Scientist: The target is a DUF1330 domain-containing protein from Phenylobacterium sp., possibly just one domain of it, and the binder is a nanobody.

Target sequence: MMKSFVIALGAMLLTAASAMAQPAPRNYDKESVTLVQEFQIAPGKFNTFMQDYATNQRASFEIGKKVGGILGYGVSQPITRRPGEPNLYLIITFKDLASYDRSFERADQTAIAVYGSLEKAAAAGAKRSEYATLISSRLLQNLKIVN

Starting nanobody: EVQLVESGGGLVQPGGSLRLSCAASGRTFSRYAMAWFRQAPGQEREFVAGISSSGGSTLYADSVRGRFTNSRDNSKNTLYLQMNSLRAEDTAVYYCAAGELWFFFFGFGEKNMRYWGQGTLVTVSS

This is the structural model for those sequences.
């Protein structure tokens, strides 16, 4: 978690209370970073996606929790949904932005650990793409209020 | 946004070689898995070669394995395709494409590539 800090701009010449100016301390800090991936799952394929998620995708995220700075992950479906909106949300929270960035360095090793080879990982992904389409991917900086 | 621009296409005789380049601008190139696709006249676009974001792993379509080499230089934000032993069947427009970090979980499927170049034409003809 990054700490907030106050940058005080001012010459402490003499104590002139009304003339002194310091930036107010921020009442929030940066903490974790959340990746939200939004999918359209093809009709009739929700259980197929969930079976693959429960095994292959979770195995990948569990490696990330152990060595990659993932704090948590989940999958959700929208209860309220407008036409054309995604029907499945994959949510992964990283300790910080640096941990998210370093996940690129571990992606090949994680895929090999889960699927046995990058070729098998790519084949599994190609099969998954027949019924799951990534609509958007957003990276969110979580903020924590501090007193 | 990432912008991709291919170059290096041209006319070459069968058995010849060409090297394609794909220059990327915008966000950090090293976060993307990259791929080459090609489209011959009257055919659907097909996967040619893929490379991991680190450059440590590559995959090839069976039709080009052993003849094409995919590589990347993350310090120059550039993807390369060295094409050797070219055949008439390799005639196509070649496209560079980039996908998100999670691309390995969805393969090199065309519909899951987020950014595309405009293409460079390769003609193999005697």
């Amino acid at each position: 978690m990054m700490k907030s800090f106050v940058i005080a701009l001012g010459a402490m010449l003499l104590t002139a209370a009304s003339a002194m100016a310091q930036p107010a301390p921020r009442n929030y800090d940066k903490e974790s970073v959340t990746l939200v991936q939004e999918f359209q799952i093809a009709p009739g394929k929700f259980n197929t996606f969930m079976q693959d998620y429960a095994t292959n995708q979770r195995a990948s995220f569990e490696i990330g929790k152990k060595v990659g700075g993932i704090l948590g992950y989940g999958v959700s479906q929208p209860i309220t949904r407008r036409p054309g909106e995604p029907n499945l949300y994959l949510i992964i929270t990283f300790k910080d932005l640096a941990s998210y960035d370093r996940s690129f360095e571990r992606a090949d090793q994680t895929a090999i650990a889960v699927y046995g080879s990058l070729e098998k990982a790519a084949a599994a992904g190609a099969k998954r793409s027949e019924y799951a389409t990534l609509i958007s991917s957003r990276l969110l900086q979580n903020l924590k209020i501090v007193n | 946004e990432v912008q991709l621009v291919e170059s290096g296409g041209g006319l070459v005789q069968p058995g010849g070689s060409l090297r394609l380049s794909c220059a990327a601008s915008g966000r950090t190139f090293s976060r993307y898995a990259m791929a080459w696709f090609r489209q011959a006249p009257g055919q659907e676009r097909e996967f040619v070669a893929g490379i991991s974001s680190s450059g440590g792993s590559t995959l090839y379509a069976d039709s080009v394995r052993g003849r094409f080499t995919n590589s990347r230089d993350n310090s120059k934000n550039t993807l390369y395709l060295q094409m050797n032993s070219l055949r008439a069947e390799d005639t196509a427009v070649y496209y560079c494409a980039a996908g998100e970090l999670w691309f390995f979980f969805f393969g090199f499927g065309e519909k899951n590539m987020r950014y595309w170049g405009q293409g460079t034409l390769v003609t193999v003809s005697s």

Where do they meet?

Colleague: At a site combining target strands, which carry L35, F39, I92 and L134, with helices carrying F61, F104, D108 and R128. The nanobody uses all three binding loops, chiefly CDR3. Numbering runs sequentially along each chain, with no antibody scheme. Every structure, and every gain, loss or neutral effect, is a computational estimate rather than a measurement.

Scientist: Each step is compared with the working design, the best so far. Would L101E, in CDR3, bind better or worse?

Colleague: Neither; predicted binding is about the same. Leucine only grazes target F104, as does glutamate, so the new charge probably has little to interact with. We keep the starting design.

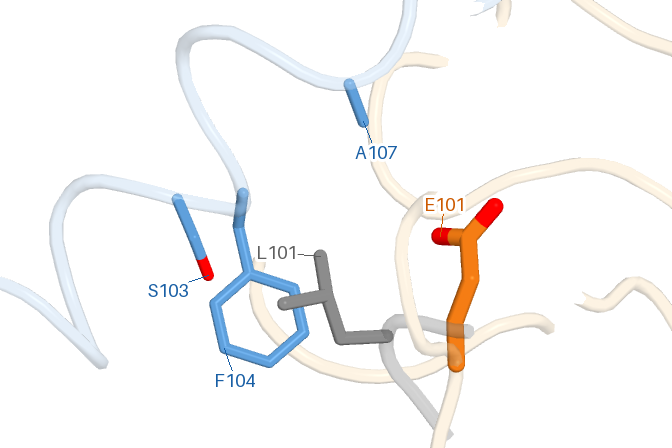
L101E near target S103, F104 and A107, with the old side chain gray, the new one orange and target residues blue. Here and below, any dashes link polar atoms that lie close in one sampled model; the discussion ignores those that don't recur across predictions.

Scientist: Does F105R, also in CDR3, make the association less stable?

Colleague: Yes, it is predicted to be less stable, so we drop it. Binder F105 hydrogen-bonds to target R128 through its backbone, while the variant has no reliable pose. Arginine has the same backbone, which suggests the trouble is a positive side chain near R128, or the missing ring.

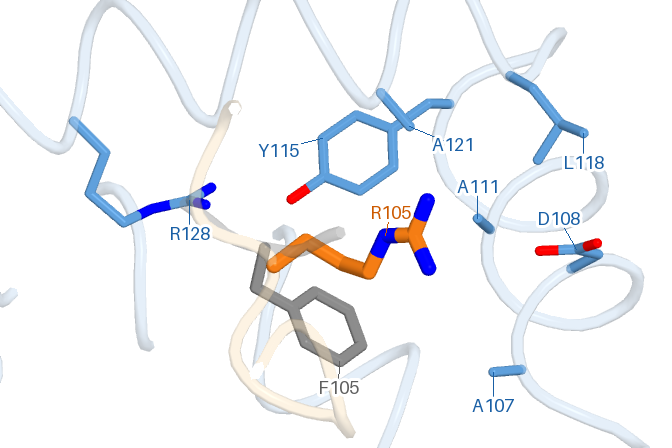
F105R with target A111, Y115, L118 and R128.

Scientist: How would you characterise its neighbour, F106R?

Colleague: Predicted binding is impaired, and we leave it out. The phenylalanine rests against target F39 and R128. With arginine the nanobody cannot be placed confidently, plausibly because a charge suits neither the nonpolar ring nor another arginine.

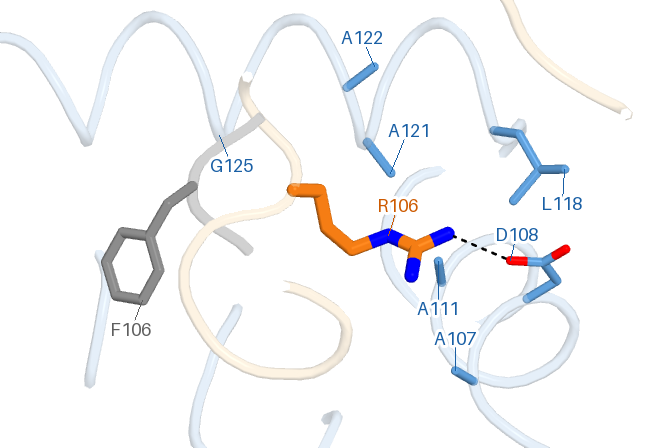
F106R with target A107, D108, L118 and A121.

Scientist: True or false: with S54I+L101P+R114K, the nanobody no longer binds as well.

Colleague: False; it is expected to bind about as well. The pose shifts. In CDR2, S54 skims target D108, whereas isoleucine lies against target F104. In CDR3, P101 also meets that ring and hydrogen-bonds through its backbone to target Q37, while K114 loses arginine's faint touch on target S137. The added contacts bring no net gain, and the working design stands.

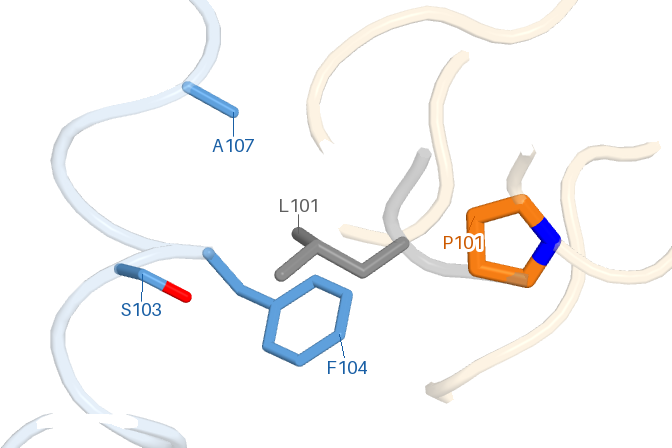
L101P with target S103, F104 and A107.

Scientist: Would L59N+E100A+L101I bind better or worse?

Colleague: Worse, by prediction, with no dependable pose, so it is discarded. L59 in CDR2 leans on target E119, while binder E100 and L101 only brush target S137 and F104. Shorter, polar asparagine may lose leucine's packing, but the three effects can't be separated.

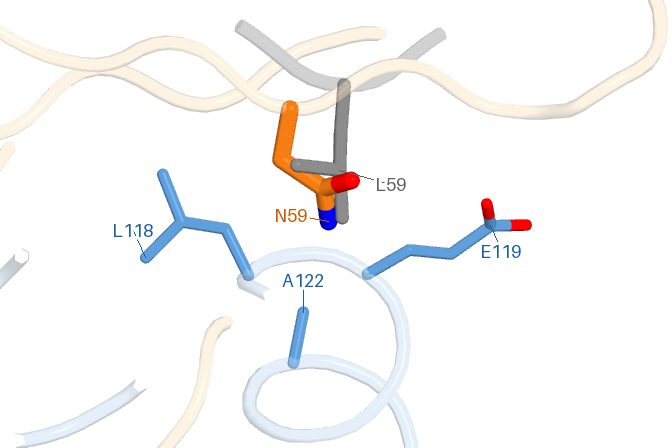
L59N with target L118, E119 and A122.

Scientist: Does L101F+F105I+N112G, all in CDR3, destabilise the complex?

Colleague: Yes, the modelled association is less stable, and we don't keep it. Binder L101 makes little contact, but F105 bonds to target R128 and N112 to the backbone of target L134. Glycine has no side chain for that bond, and isoleucine branches close to the backbone. Either might matter, though the new pose is too uncertain to tell.

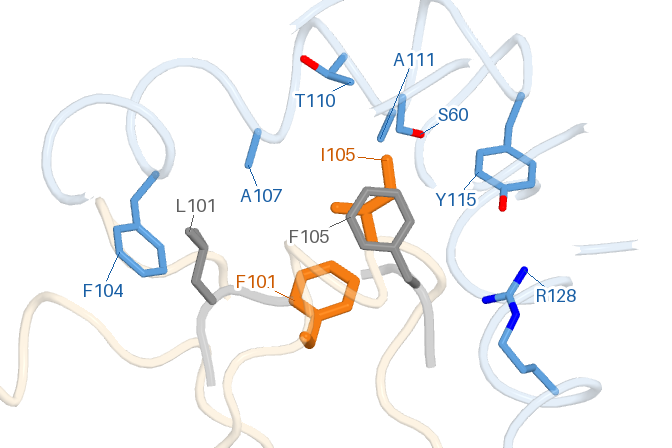
F105I and L101F with target F104, A111, Y115 and R128.

Scientist: What is the outcome of S57N+E100V+L101I?

Colleague: Impaired predicted binding, so the working design stays. S57 in CDR2 sits against target L118, where a larger polar group may fit poorly. The other two replace lightly engaged CDR3 residues with branched ones that could bend the loop differently. Without a trustworthy pose, those remain guesses.

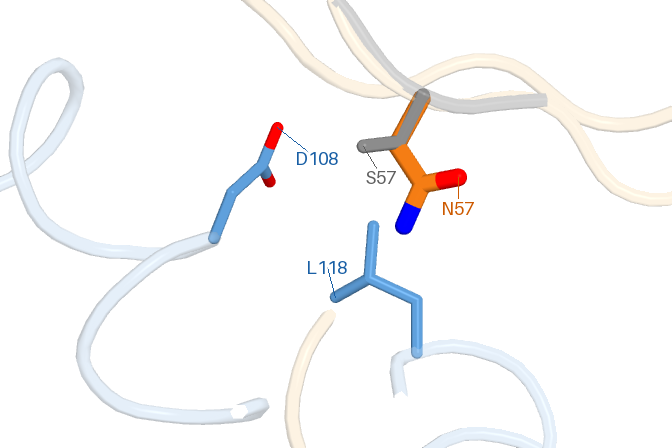
S57N laid onto the earlier design's pose, with target D108 and L118.

Scientist: True or false: S52T+G107L+N112T weakens binding.

Colleague: True; it is computed to bind less well and is set aside. S52 in CDR2 hydrogen-bonds to target D108, and binder N112 to the target L134 backbone. G107 in CDR3 lies lightly along target A122, G125 and A126. Threonine can still hydrogen-bond, but with different geometry, and leucine adds bulk. No convincing pose emerges to show which matters.

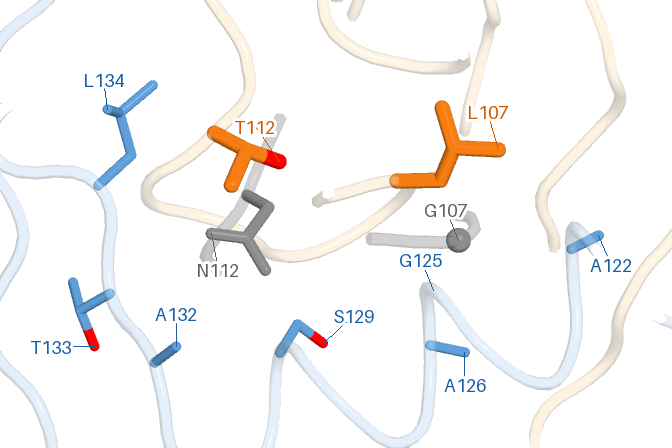
N112T and G107L with target G125, A126, S129 and L134.

Scientist: Is W102I+F104M+F105Y, in the middle of CDR3, better or worse?

Colleague: Neither; the prediction is about level, though the pose moves. Binder W102 covers target L35, F61 and I92; isoleucine goes to target F104 instead, and binder F103 steps onto L35 and F61. Binder F104 rests on target A107, whereas methionine reaches target F49, Q57, L90 and R128. Y105 retains the backbone bond to R128 and meets target A121 and A122. The loop seems to swap one nonpolar fit for another, and we adopt none of it.

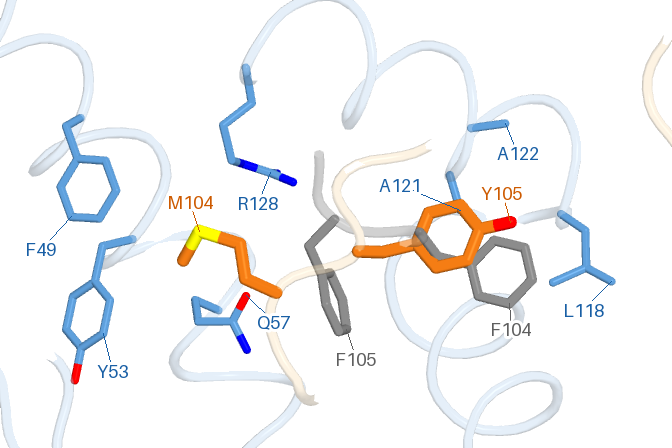
F104M and F105Y, with the old binder laid onto the new pose, beside target F49, Q57, A121 and R128.

Scientist: Does L101F+F106D+N112M make the association less stable?

Colleague: Yes, predicted stability falls, and the pose is unresolved. Aspartate removes the binder ring lying on target F39 and R128, while methionine lacks the amide that bonds to target L134. Position 101 has little contact to lose. Another charge at 106 is suspect, but not isolated here. We move on without them.

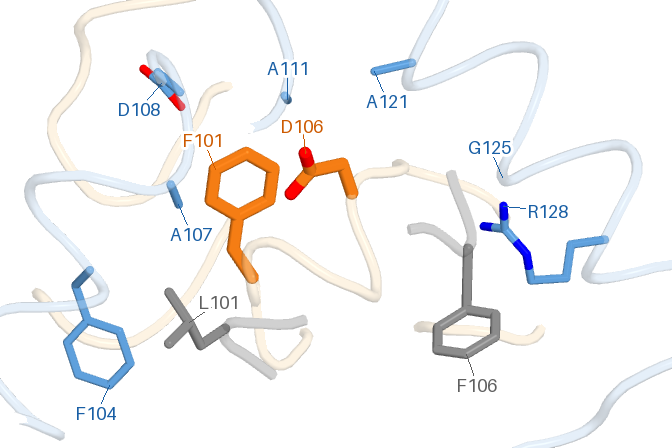
F106D and L101F laid onto the earlier design's pose, with target F104, A107, D108 and R128.

Scientist: Characterise G56R+L101Y+G107L.

Colleague: Predicted binding is essentially unchanged. In CDR2, arginine turns a glancing contact with target D108 into a salt bridge. Binder Y101 only skims target Q37 and F104, and L107 settles against target R128 and S129. So leucine can be accommodated at 107, at least in this company. The salt bridge may merely repay the cost of shedding water. We stay with the starting design.

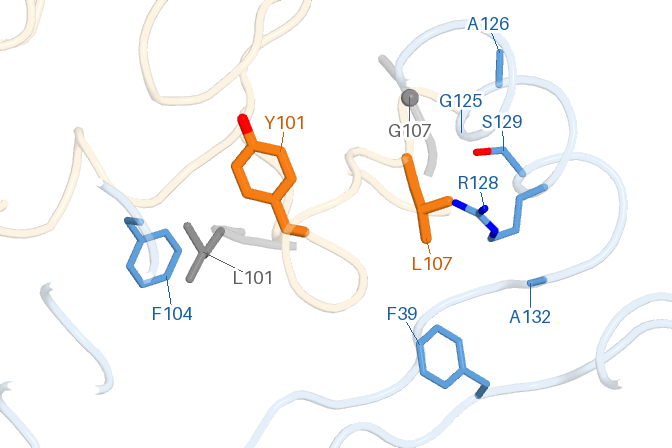
G107L and L101Y with target F39, F104, R128 and S129.

Scientist: True or false: with S52N+F103P+G109N, the nanobody binds less well.

Colleague: False; it is predicted to bind far better, in a shifted pose. Binder F103 has no consistent contact, but proline takes over the patch of target L35, F61 and I92. Binder W102 moves to target A107 and T110 and hydrogen-bonds to target S103. N52 preserves serine's bond to target D108, and N109 just reaches target S129, where glycine has no lasting contact. Proline's compact nonpolar ring may both suit the patch and stiffen CDR3, though the credit belongs to the set. This becomes the working design.

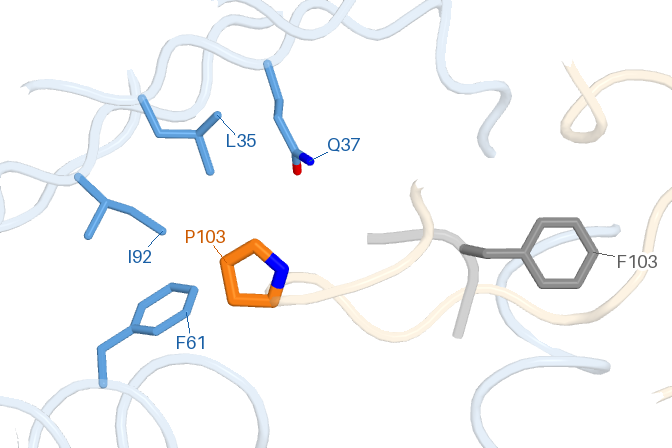
F103P, with the old binder laid onto the new pose, beside target L35, Q37, F61 and I92.

Scientist: From there, would W102Y+F104V+F106L bind better or worse?

Colleague: Better, according to the prediction, and all three carry forward. Binder Y102 keeps tryptophan's contacts with target S103, F104 and A107, gives up T110, and adds hydrogen bonds to Q37 and the S103 backbone. Binder F104 by now spreads over target F39, F49, Q57, L90 and R128; valine keeps F39 and bonds through its backbone to R128. L106 holds target F39 and L134, trading A132 for R128. Binder N109 also bonds to the target S129 backbone. Smaller side chains may let the loop seat more snugly.

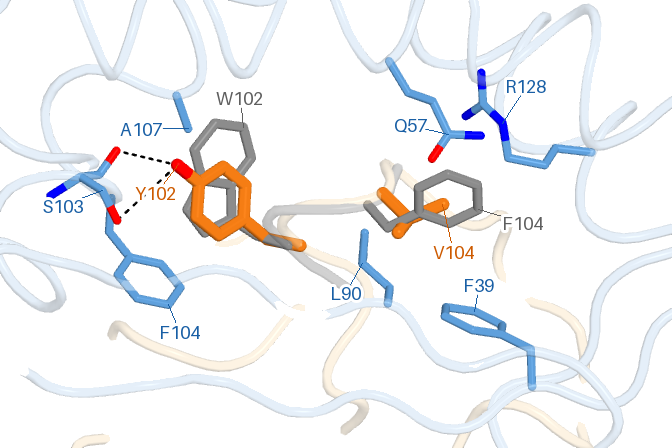
F104V and W102Y with target F39, Q57, S103, F104 and R128.

Scientist: Does the reversal L106F make the association less stable?

Colleague: Yes, much less stable in the model, so leucine stays. Both residues touch target F39 and R128, but phenylalanine meets A132 in place of L134. That modest difference hardly explains so large a drop. Still, this single substitution shows that the remodelled loop prefers leucine, perhaps for its shape.

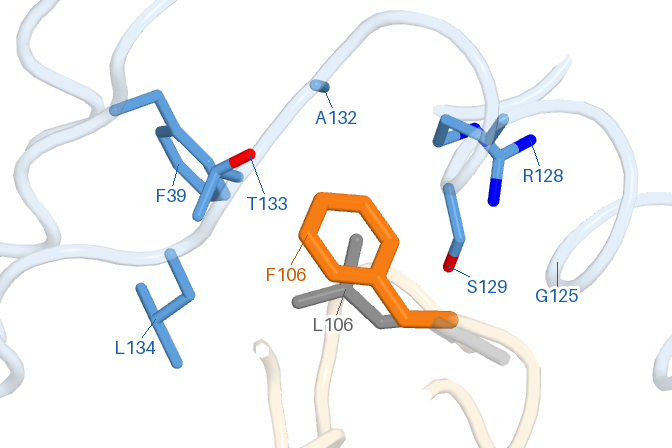
L106F with target F39, R128, A132 and L134.

Scientist: And the outcome of R31G, in CDR1?

Colleague: Binding is predicted to be impaired. Arginine forms a salt bridge with target D101 and lies along target Y100 and F104; glycine hardly reaches F104. Binder R27 picks up the salt bridge, but binder N109 loses hold of target S129. A substitute charge apparently can't replace a side chain that also packs, so we retain R31.

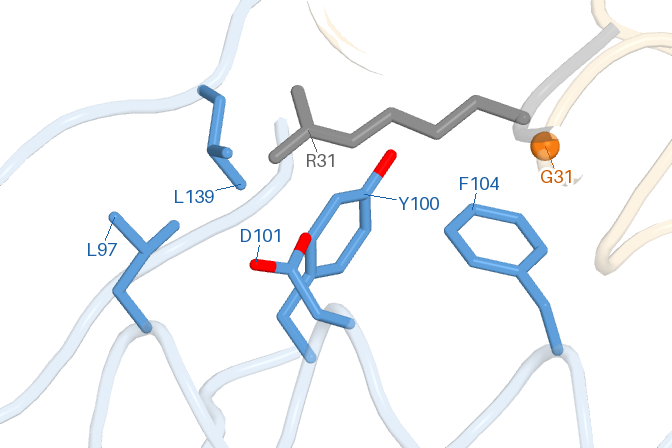
R31G with target Y100, D101 and F104.

Scientist: True or false: L101F on its own weakens binding.

Colleague: False; predicted binding improves, and it joins the working design. Neither leucine nor phenylalanine contacts the target consistently here, so the effect is presumably indirect, through the shape of CDR3. Binder F105 regains contact with target Y115, and N112 bonds to the target A132 backbone, although binder R31, V104 and L106 each lose an interaction. The earlier setbacks containing L101F involve other substitutions and a different loop.

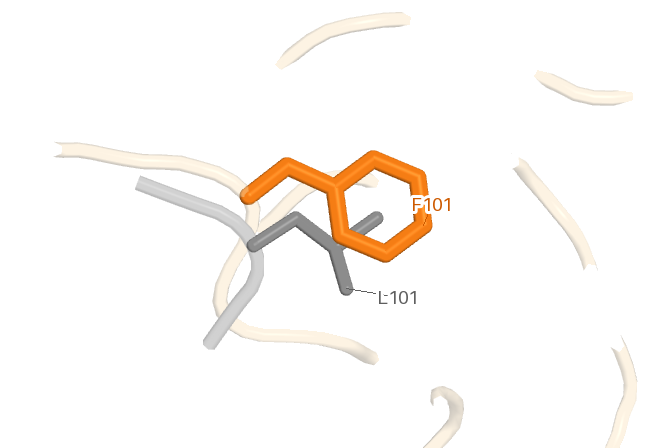
L101F, with no target residue close enough to be drawn.

Scientist: Would R31L+S57E+L106Y bind better or worse?

Colleague: Far worse in the prediction, with no credible pose, and we reject it. Binder L31 cannot make the salt bridge to target D101, and E57 brings a charge where serine touches target L118. Y106 restores an aromatic ring where leucine fits against target R128 and L134. The changes at 31 and 106 echo the single substitutions, but the blame can't be divided.

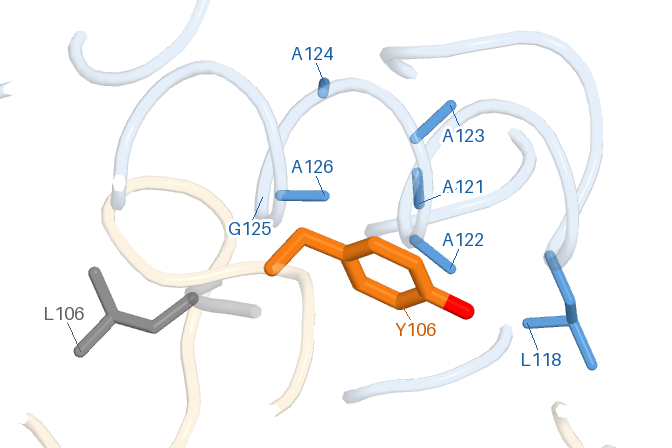
L106Y laid onto the earlier design's pose, with target L118, A121, A122 and G125.

Scientist: Which design is best overall?

Colleague: The one carrying S52N+L101F+W102Y+F103P+F104V+F106L+G109N. It is predicted to bind far better than the start, with a confidently modelled interface.

Final nanobody: EVQLVESGGGLVQPGGSLRLSCAASGRTFSRYAMAWFRQAPGQEREFVAGINSSGGSTLYADSVRGRFTNSRDNSKNTLYLQMNSLRAEDTAVYYCAAGEFYPVFLGFNEKNMRYWGQGTLVTVSS

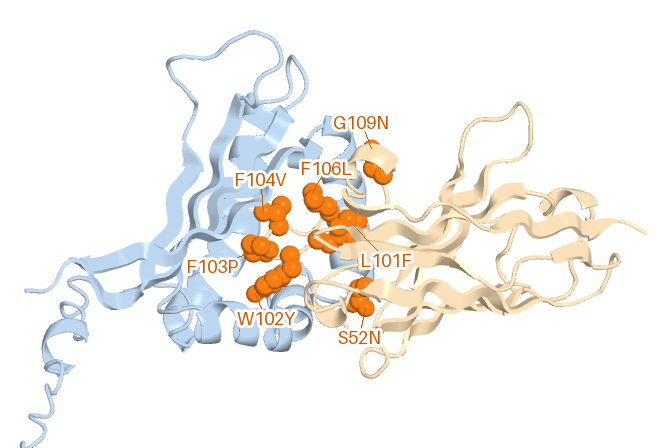
The whole final complex, with the target pale blue, the binder pale orange and side chains that differ from the start as orange spheres.

Scientist: So what does this target want from a binder?

Colleague: The predictions favor a largely nonpolar CDR3 core in which fit counts for more than bulk. Binder P103 covers target L35, F61 and I92, V104 meets F39 and Q57, and L106 lies on R128 and L134. Aromatic rings suit 102, against target S103, F104 and A107, and 105, against target A111 and Y115. Phenylalanine at 101 seems to help indirectly.

Around that core they favor polar partners: binder R31 for target D101, N52 and S54 for D108, E100 for S137, and N109 and N112 for the stretch from S129 to L134. Small binder S57 sits against target L118.

They argue against arginine at 105, a charge at 106, an aromatic ring at 106 in the remodelled loop, and stripping away R31. Replacing N112 also looks risky, though that evidence comes only from combined substitutions.